User: How does this nanobody sit on its target, mitochondrial cytochrome c oxidase subunit 12 from Neurospora crassa?

Target: MSDDERVTKPFKFVTGVDARFPNVNQTKHCWQNYVDYHKCILAKGEDFAPCRQFWLAYRSLCPSGWYQRWDEQREAGNFPVKLE

Starting design: EVQLVESGGGLVQPGGSLRLSCAASGFFFDISNFSWVRQAPGKGLEWIGRIYSSGRTKYNPSLKSLVTISRDNSKNTLYLQMNSLRAEDTATYYCAKQNLGVVRIRNPFAALAYWGQGTTVTVSS

A model of the two together, with the target as the first chain:
Amino acid sequence: MSDDERVTKPFKFVTGVDARFPNVNQTKHCWQNYVDYHKCILAKGEDFAPCRQFWLAYRSLCPSGWYQRWDEQREAGNFPVKLE
Amino acid sequence: EVQLVESGGGLVQPGGSLRLSCAASGFFFDISNFSWVRQAPGKGLEWIGRIYSSGRTKYNPSLKSLVTISRDNSKNTLYLQMNSLRAEDTATYYCAKQNLGVVRIRNPFAALAYWGQGTTVTVSS
Repeated sequence: MSDDERVTKPFKFVTGVDARFPNVNQTKHCWQNYVDYHKCILAKGEDFAPCRQFWLAYRSLCPSGWYQRWDEQREAGNFPVKLE
Repeated sequence: EVQLVESGGGLVQPGGSLRLSCAASGFFFDISNFSWVRQAPGKGLEWIGRIYSSGRTKYNPSLKSLVTISRDNSKNTLYLQMNSLRAEDTATYYCAKQNLGVVRIRNPFAALAYWGQGTTVTVSS
């Protein structure tokens, strides 16, 4: 759900697939957007505006502690996914 | 084009405080990470700290108690607050932008692709 949905809806996190949003897993979406963002900027450059959709998405979907840790992992070379 | 312009330097008395600014343009400020770096006359570069797009900071342990880095995304501006200044803090202070295309940073200066021209701080009576 986009910009006008409440982020903290009581039942937004469910353990299974929500029929209204097939294959939606907020944790998986968070991760996918984080990875896609960094792949995008490595491939296209950080000034490539279409990459911003992934940045905006992961900032909205992910707990800040998660992407802060992932940022540190990328800097250290410990990130589990090849971005190049 | 990427531009970084430091300001706020000048003469300050020992024990004083100073806030430096770094105005940025020509790129997406909100996604970017930045560092502050200084160079005392006749000395090498000394990394002060980094601020991430998230607002999280990391500092040089030897300076951590004396400095605070912050950012204002609405003004595309970085800040460096310095307290309890001493003569040894006399230096040219630079802001520098991290190149996000670098996946591994082996030292605090790695990936700092764009630098401002610096602002000079002199701590003297």

Model: All three binding loops take part. In CDR1, Phe28, Asp30 and Ile31 cover a target patch around Arg52 and Trp55. CDR2 meets the helix bearing the target's Gln68, Glu72 and Glu75, while CDR3 reaches target Leu42, Glu46, Glu75 and Gly77. Numbering is sequential along each chain, not by an antibody scheme. The structures and all effects on binding are computed judgments from structure prediction, not measurements.

User: With the start as the incumbent, what does Asp30Trp+Leu100Phe do?

Model: Predicted affinity falls sharply. Binder Asp30 ordinarily forms a salt bridge with target Arg52, and binder Leu100 rests on target Glu46 with a backbone hydrogen bond. The variant cannot be placed reliably, so lost charge pairing and excess bulk are only possible causes.

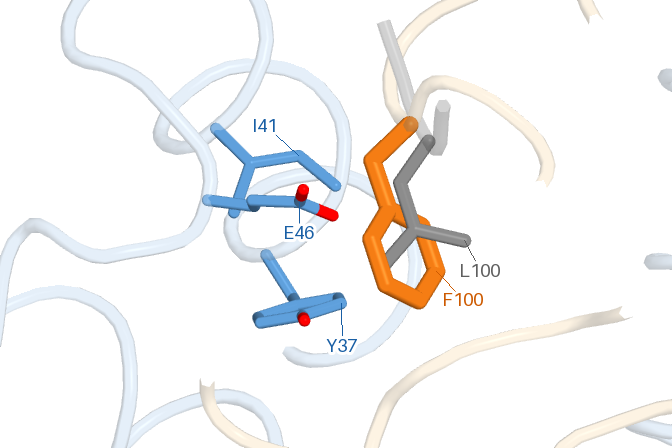
Leu100Phe beside target Tyr37, Ile41 and Glu46, with the old side chain gray, the new one orange and target residues blue. These views use one predicted model apiece and draw its polar contacts as dashes; only those that persist from model to model count as bonds in the text.

User: What about Tyr52Asn+Lys58Val in CDR2?

Model: The modelled interface deteriorates. In the incumbent, Tyr52 hydrogen-bonds to target Glu75 and Lys58 lies against target Glu72. The shorter replacements may not reach these acids, though the variant's position is too uncertain to tell.

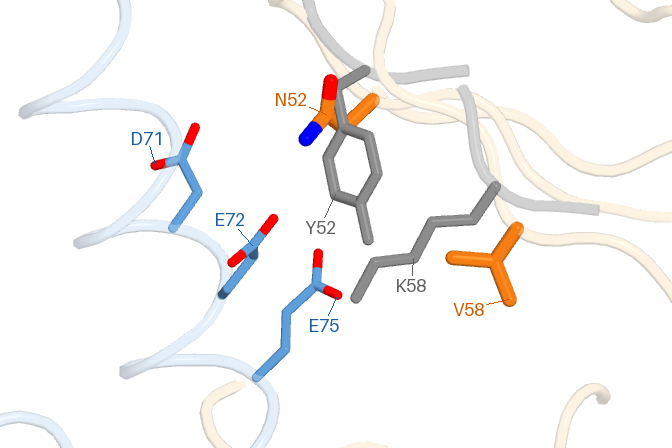
Tyr52Asn+Lys58Val with target Asp71, Glu72 and Glu75.

User: And Phe28Tyr+Ser54Asp?

Model: Predicted affinity rises, making this the incumbent. Tyr28 keeps the old ring's contacts with target Asp47 and Arg52, though not Ala49. Asp54 retains the hydrogen bond to target Gln68 and now meets Tyr67. Nearby, binder Arg56 and Lys58 gain salt bridges to target Asp71 and Glu75, respectively. These may explain the gain, but neither mutation can be credited alone.

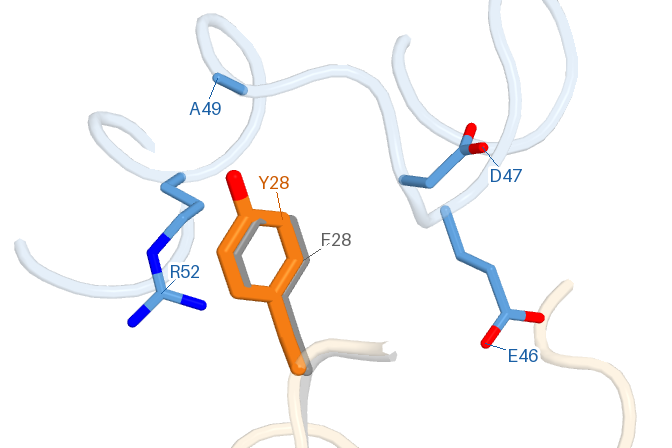
Phe28Tyr with target Glu46, Asp47, Ala49 and Arg52.

User: How does Val102Tyr+Arg104Val in CDR3 fare?

Model: The modelled interface deteriorates. Val102 only grazes target Leu42, whereas tyrosine lies against Leu42, Arg74, Phe79 and Leu83. Binder position 104 touches target Gly77 either way. The added contact does not account for the loss.

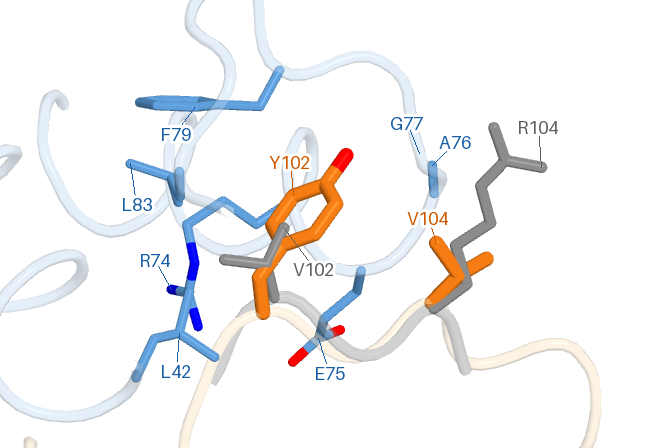
Val102Tyr+Arg104Val with target Leu42, Arg74, Gly77, Phe79 and Leu83.

User: What happens with Arg56Leu+Ile105Asn?

Model: Predicted affinity falls. Leucine still touches target Gln68 but cannot replace arginine's salt bridges to Asp71 and Glu72. In CDR3, Asn105 loses isoleucine's packing and backbone hydrogen bond with target Glu75. That glutamate trades binder Lys58 for Arg50 and Gln98, apparently without making up the difference.

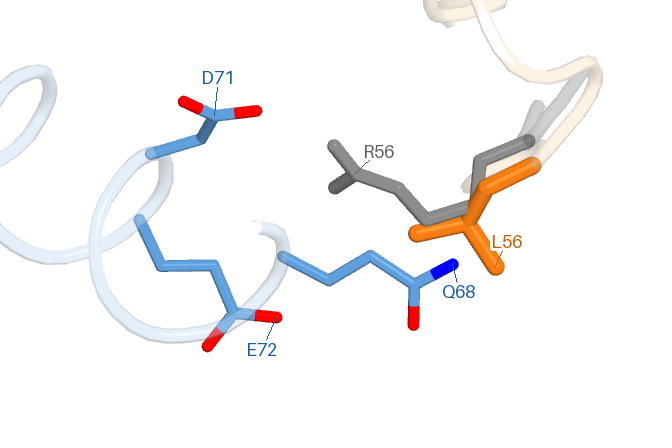
Arg56Leu with target Gln68, Asp71 and Glu72.

User: And Gln98Arg+Val102Tyr?

Model: Predicted affinity falls here too. Gln98 only brushes target Glu46, while Arg98 pairs with target Glu75. Binder Lys58 loses its own bridge to that acid, so this may be merely an exchange of partners. Tyr102 now just skims target Arg74.

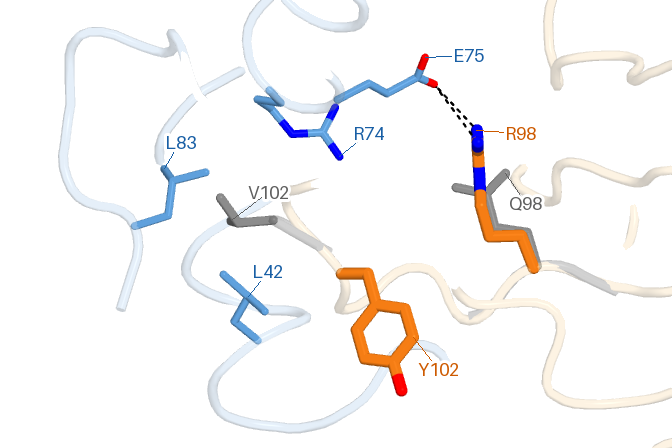
Gln98Arg+Val102Tyr with target Leu42, Arg74, Glu75 and Leu83.

User: What does Val102Met+Arg104Tyr give?

Model: The modelled interface deteriorates. Methionine reaches the target's terminal Leu83 and Glu84, and tyrosine adds target Ala76 to the Gly77 contact. Each variant enlarging binder Val102 has lost ground, which suggests a small residue suits it, although none changes it alone.

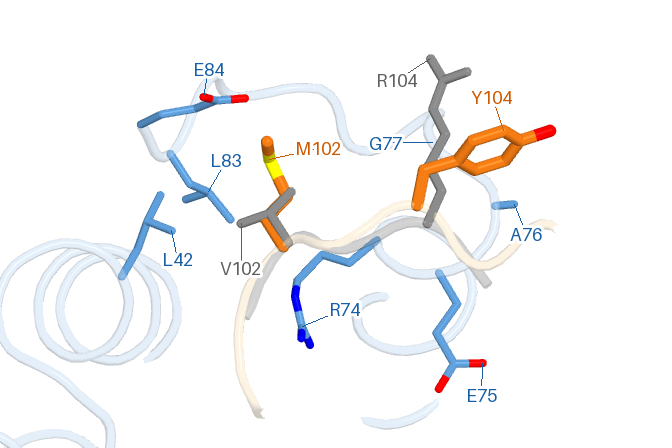
Val102Met+Arg104Tyr with target Leu42, Ala76, Gly77, Leu83 and Glu84.

User: How about Gln98Asn+Ile105Tyr?

Model: Predicted affinity falls steeply. Locally, little explains it: Asn98 remains marginal, and Tyr105 keeps the backbone bond to target Glu75. New polar contacts appear elsewhere, but CDR1 loses packing between Tyr28 and target Asp47, and between Asp30 and target Trp55. Perhaps the whole nanobody shifts.

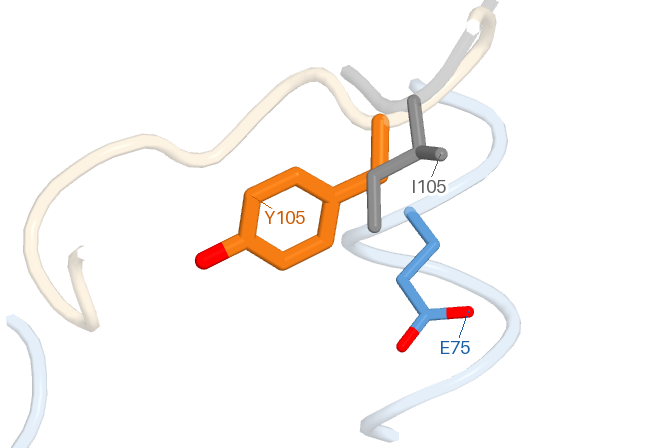
Ile105Tyr with target Glu75.

User: And Gly101Met+Arg104Asn?

Model: Predicted affinity is essentially unchanged, so the incumbent stays. Methionine settles against target Leu42 and Gly45, where glycine offers almost nothing. Asn104 exchanges contact with target Gly77 for a backbone hydrogen bond to Arg74, with no evident net benefit.

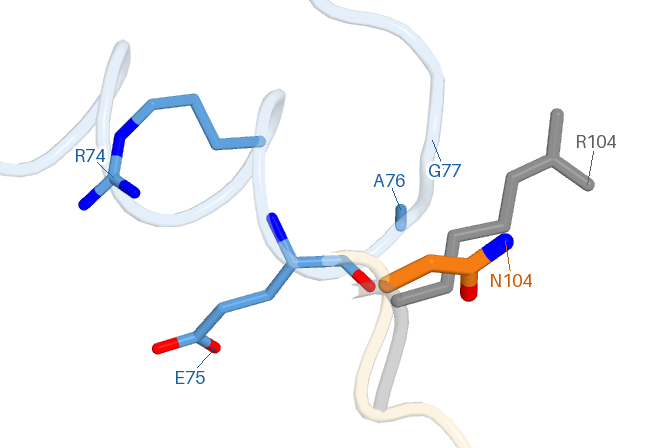
Arg104Asn with target Arg74, Glu75, Ala76 and Gly77.

User: What about Gly101Thr+Arg104Val?

Model: The modelled interface improves, and both mutations carry forward. Thr101 rests on target Leu42, and binder Val103 gains contact with target Arg74, although Val104 only skirts the target stretch from Arg74 to Gly77. Threonine may steady the loop, and removing arginine may ease repulsion near Arg74. Arg104Val also appears in a losing variant, so its partner seems to matter.

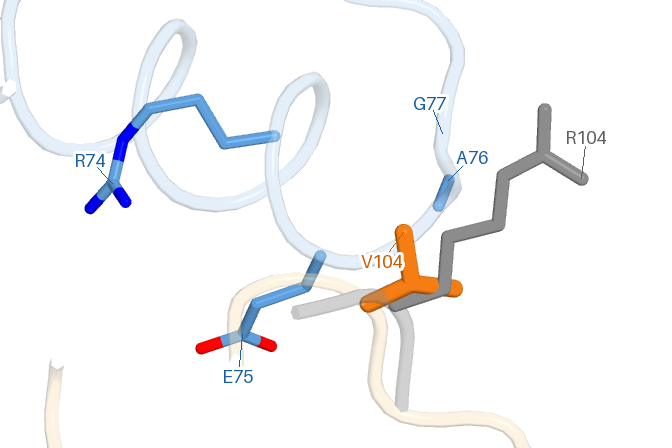
Arg104Val with target Arg74, Glu75, Ala76 and Gly77.

User: What does Asp54Ser+Arg56Gly do?

Model: Predicted affinity falls. Serine still hydrogen-bonds to target Gln68, but glycine gives up the salt bridges to Asp71 and Glu72. Binder Ser53 and Lys58 also lose their links to target Arg59 and Glu75. As with Arg56Leu, the acidic helix probably misses a positive partner.

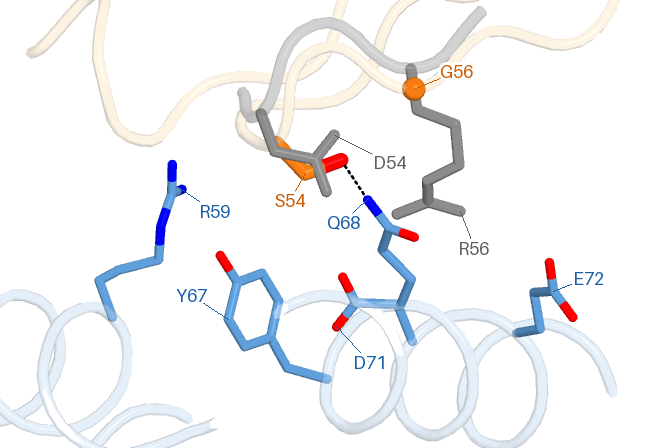
Asp54Ser+Arg56Gly with target Arg59, Tyr67, Gln68, Asp71 and Glu72.

User: And Tyr28Asp+Thr101Leu?

Model: The modelled interface deteriorates. Asp28 makes a salt bridge with target Arg52 in place of the ring's packing on Asp47 and Arg52, and binder Asp30 slips off target Trp55. Leu101 spreads beyond target Leu42 to Ile41 and Gly45. The aromatic surface may be worth more than these additions.

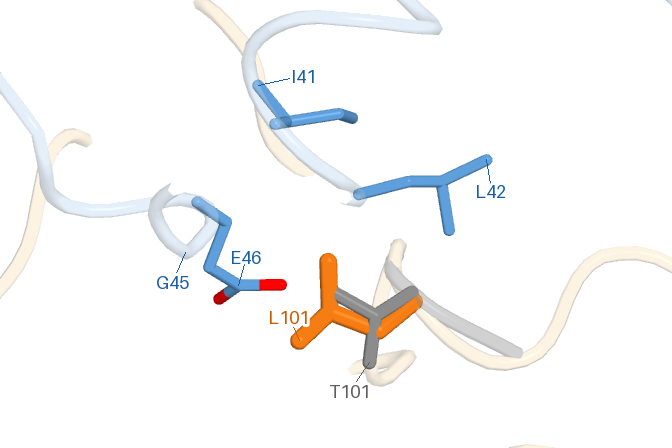
Thr101Leu with target Ile41, Leu42, Gly45 and Glu46.

User: How does Val103Gln+Ala111Gly compare?

Model: Predicted affinity rises slightly, and this becomes the incumbent. Glutamine preserves valine's contacts with target Leu42 and Arg74 while adding a hydrogen bond to Arg74, a plausible source of the gain. Binder position 111 has no stable target contact before or after, but could act indirectly.

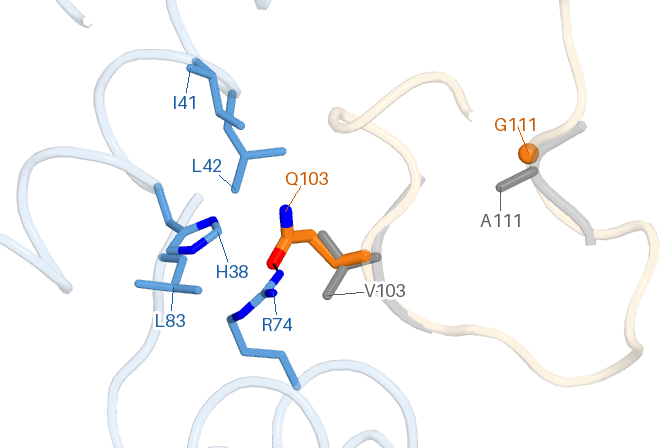
Val103Gln+Ala111Gly with target His38, Ile41, Leu42, Arg74 and Leu83.

User: What about Ile31Val+Gln103Leu?

Model: The modelled interface deteriorates. Val31 still meets target Trp55. Leu103 keeps target Leu42 but leaves Arg74 for Glu84, and its side chain cannot hydrogen-bond, making it the likelier cause.

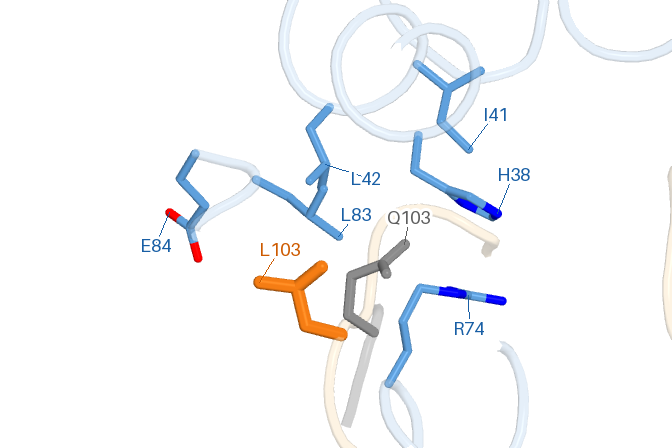
Gln103Leu with target Leu42, Arg74, Leu83 and Glu84.

User: And Gln98Tyr+Asn99Asp?

Model: Predicted affinity holds about level, and neither mutation is kept. Both original residues lie at the fringe of target Glu46. Tyrosine stays there, while aspartate brings a like charge close. Binder Arg56 and Lys58 each lose a salt bridge, perhaps offset by Arg50 pairing with target Glu75 and Ile31 touching target Glu46.

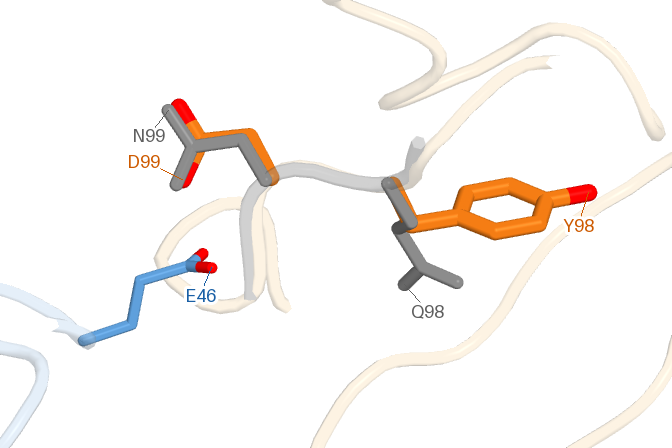
Gln98Tyr+Asn99Asp with target Glu46.

User: What comes of Gln98Lys+Gln103Glu?

Model: The modelled interface is about as good as before, leaving the incumbent in place. Lys98 hardly engages target Glu46. Glu103 packs as glutamine does and turns the hydrogen bond to target Arg74 into a salt bridge, suggesting that either polar partner serves.

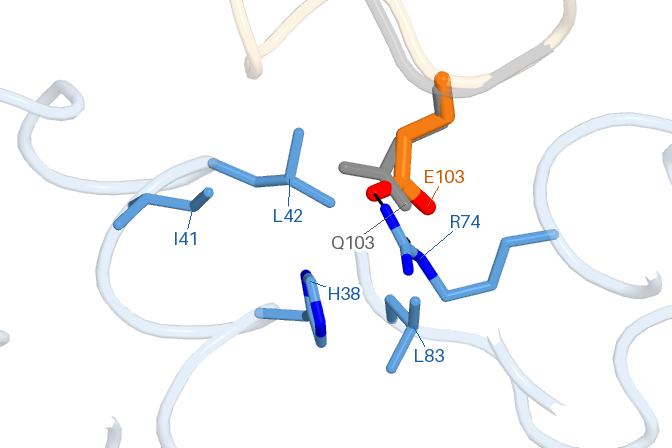
Gln103Glu with target His38, Ile41, Leu42, Arg74 and Leu83.

User: How about Asp30Leu+Val104Tyr?

Model: Predicted affinity falls. Leucine stays on target Trp55 but cannot pair with Arg52, while Tyr104 adds target Ala76 to Gly77. Binder Tyr28 also loses target Asp47, and binder Arg56 its bridge to target Glu72. The missing salt bridges are a reasonable explanation, though tyrosine's bulk may contribute.

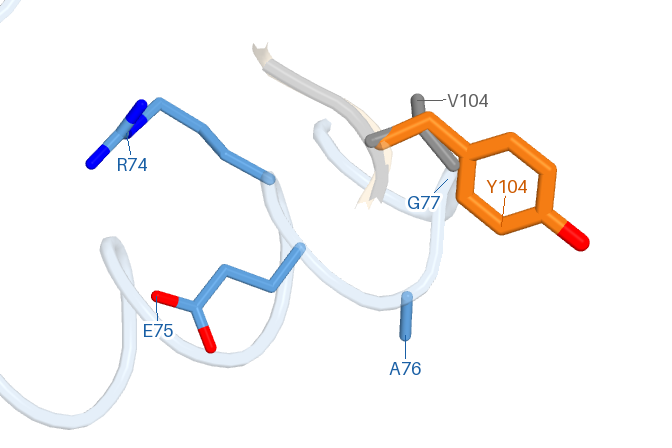
Val104Tyr with target Arg74, Glu75, Ala76 and Gly77.

User: And Ile31Lys+Leu100Lys?

Model: The modelled interface deteriorates badly. Both positions keep their contacts, Lys31 adds a salt bridge to target Glu46, and Lys100 hydrogen-bonds to target Tyr37. Binder Tyr28 loses target Asp47, but that hardly explains so large a drop. Stripping water from two charges at formerly hydrophobic positions may cost more than the new bonds return.

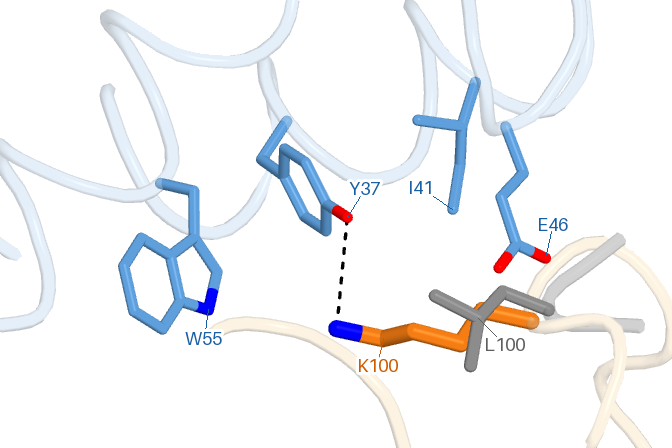
Leu100Lys with target Tyr37, Ile41, Glu46 and Trp55.

User: What does Asn99Ser+Gln103Leu do?

Model: Predicted affinity falls. Serine, like asparagine, scarcely reaches target Glu46. Leu103 again lies against target Leu42 and Glu84 and abandons Arg74. Seeing this with a different accompanying mutation strengthens the inference that the Arg74 contact matters.

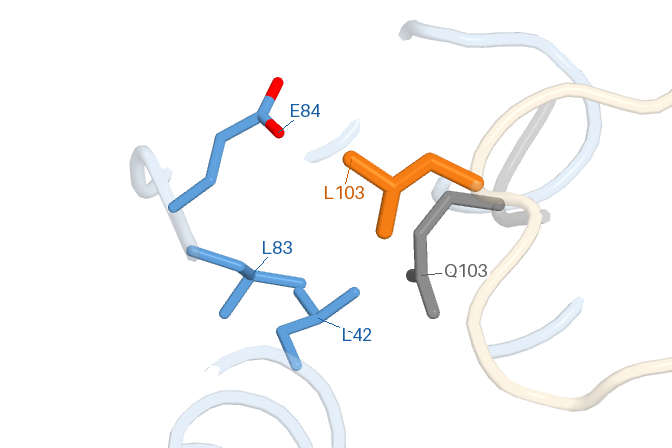
Gln103Leu with target Leu42, Leu83 and Glu84, the old binder overlaid on the new pose.

User: Which design comes out best overall?

Model: The incumbent carrying Phe28Tyr+Ser54Asp+Gly101Thr+Val103Gln+Arg104Val+Ala111Gly. Its predicted affinity is far above the start's, and its interface is confidently modelled.

Final design: EVQLVESGGGLVQPGGSLRLSCAASGFYFDISNFSWVRQAPGKGLEWIGRIYSDGRTKYNPSLKSLVTISRDNSKNTLYLQMNSLRAEDTATYYCAKQNLTVQVIRNPFAGLAYWGQGTTVTVSS

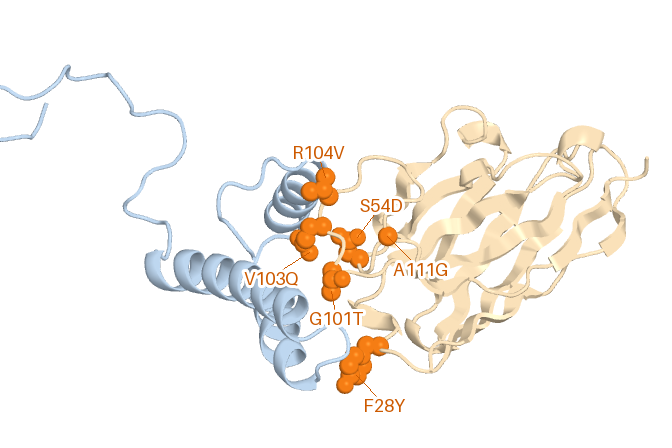
The final complex, with the target pale blue, the binder pale orange and side chains that differ from the start as orange spheres.

User: What does this target want from a binder?

Model: In CDR1, the predictions favor an aromatic residue at 28 against target Asp47 and Arg52, an acid at 30 to pair with Arg52, and a hydrophobic residue at 31 on target Trp55. In CDR2, they favor positive Arg56 and Lys58 facing the target's Asp71, Glu72 and Glu75. Binder Tyr52, Ser53 and Asp54 support these with hydrogen bonds to target Glu75, Arg59 and Gln68, respectively.

In CDR3, the preferred arrangement has Lys97 and Leu100 on target Glu46, Thr101 on target Leu42, and Ile105 along target Glu75. Position 103 does best with glutamine or glutamate engaging target Arg74, flanked by compact valines.

Because the mutations come in pairs, these individual preferences are inferences. The predictions argue against removing the charges at binder positions 30 and 56, enlarging 102, replacing Ile105 with asparagine or tyrosine, and putting lysines at 31 and 100. They favor matched charges and well-fitted side chains over simply adding contacts.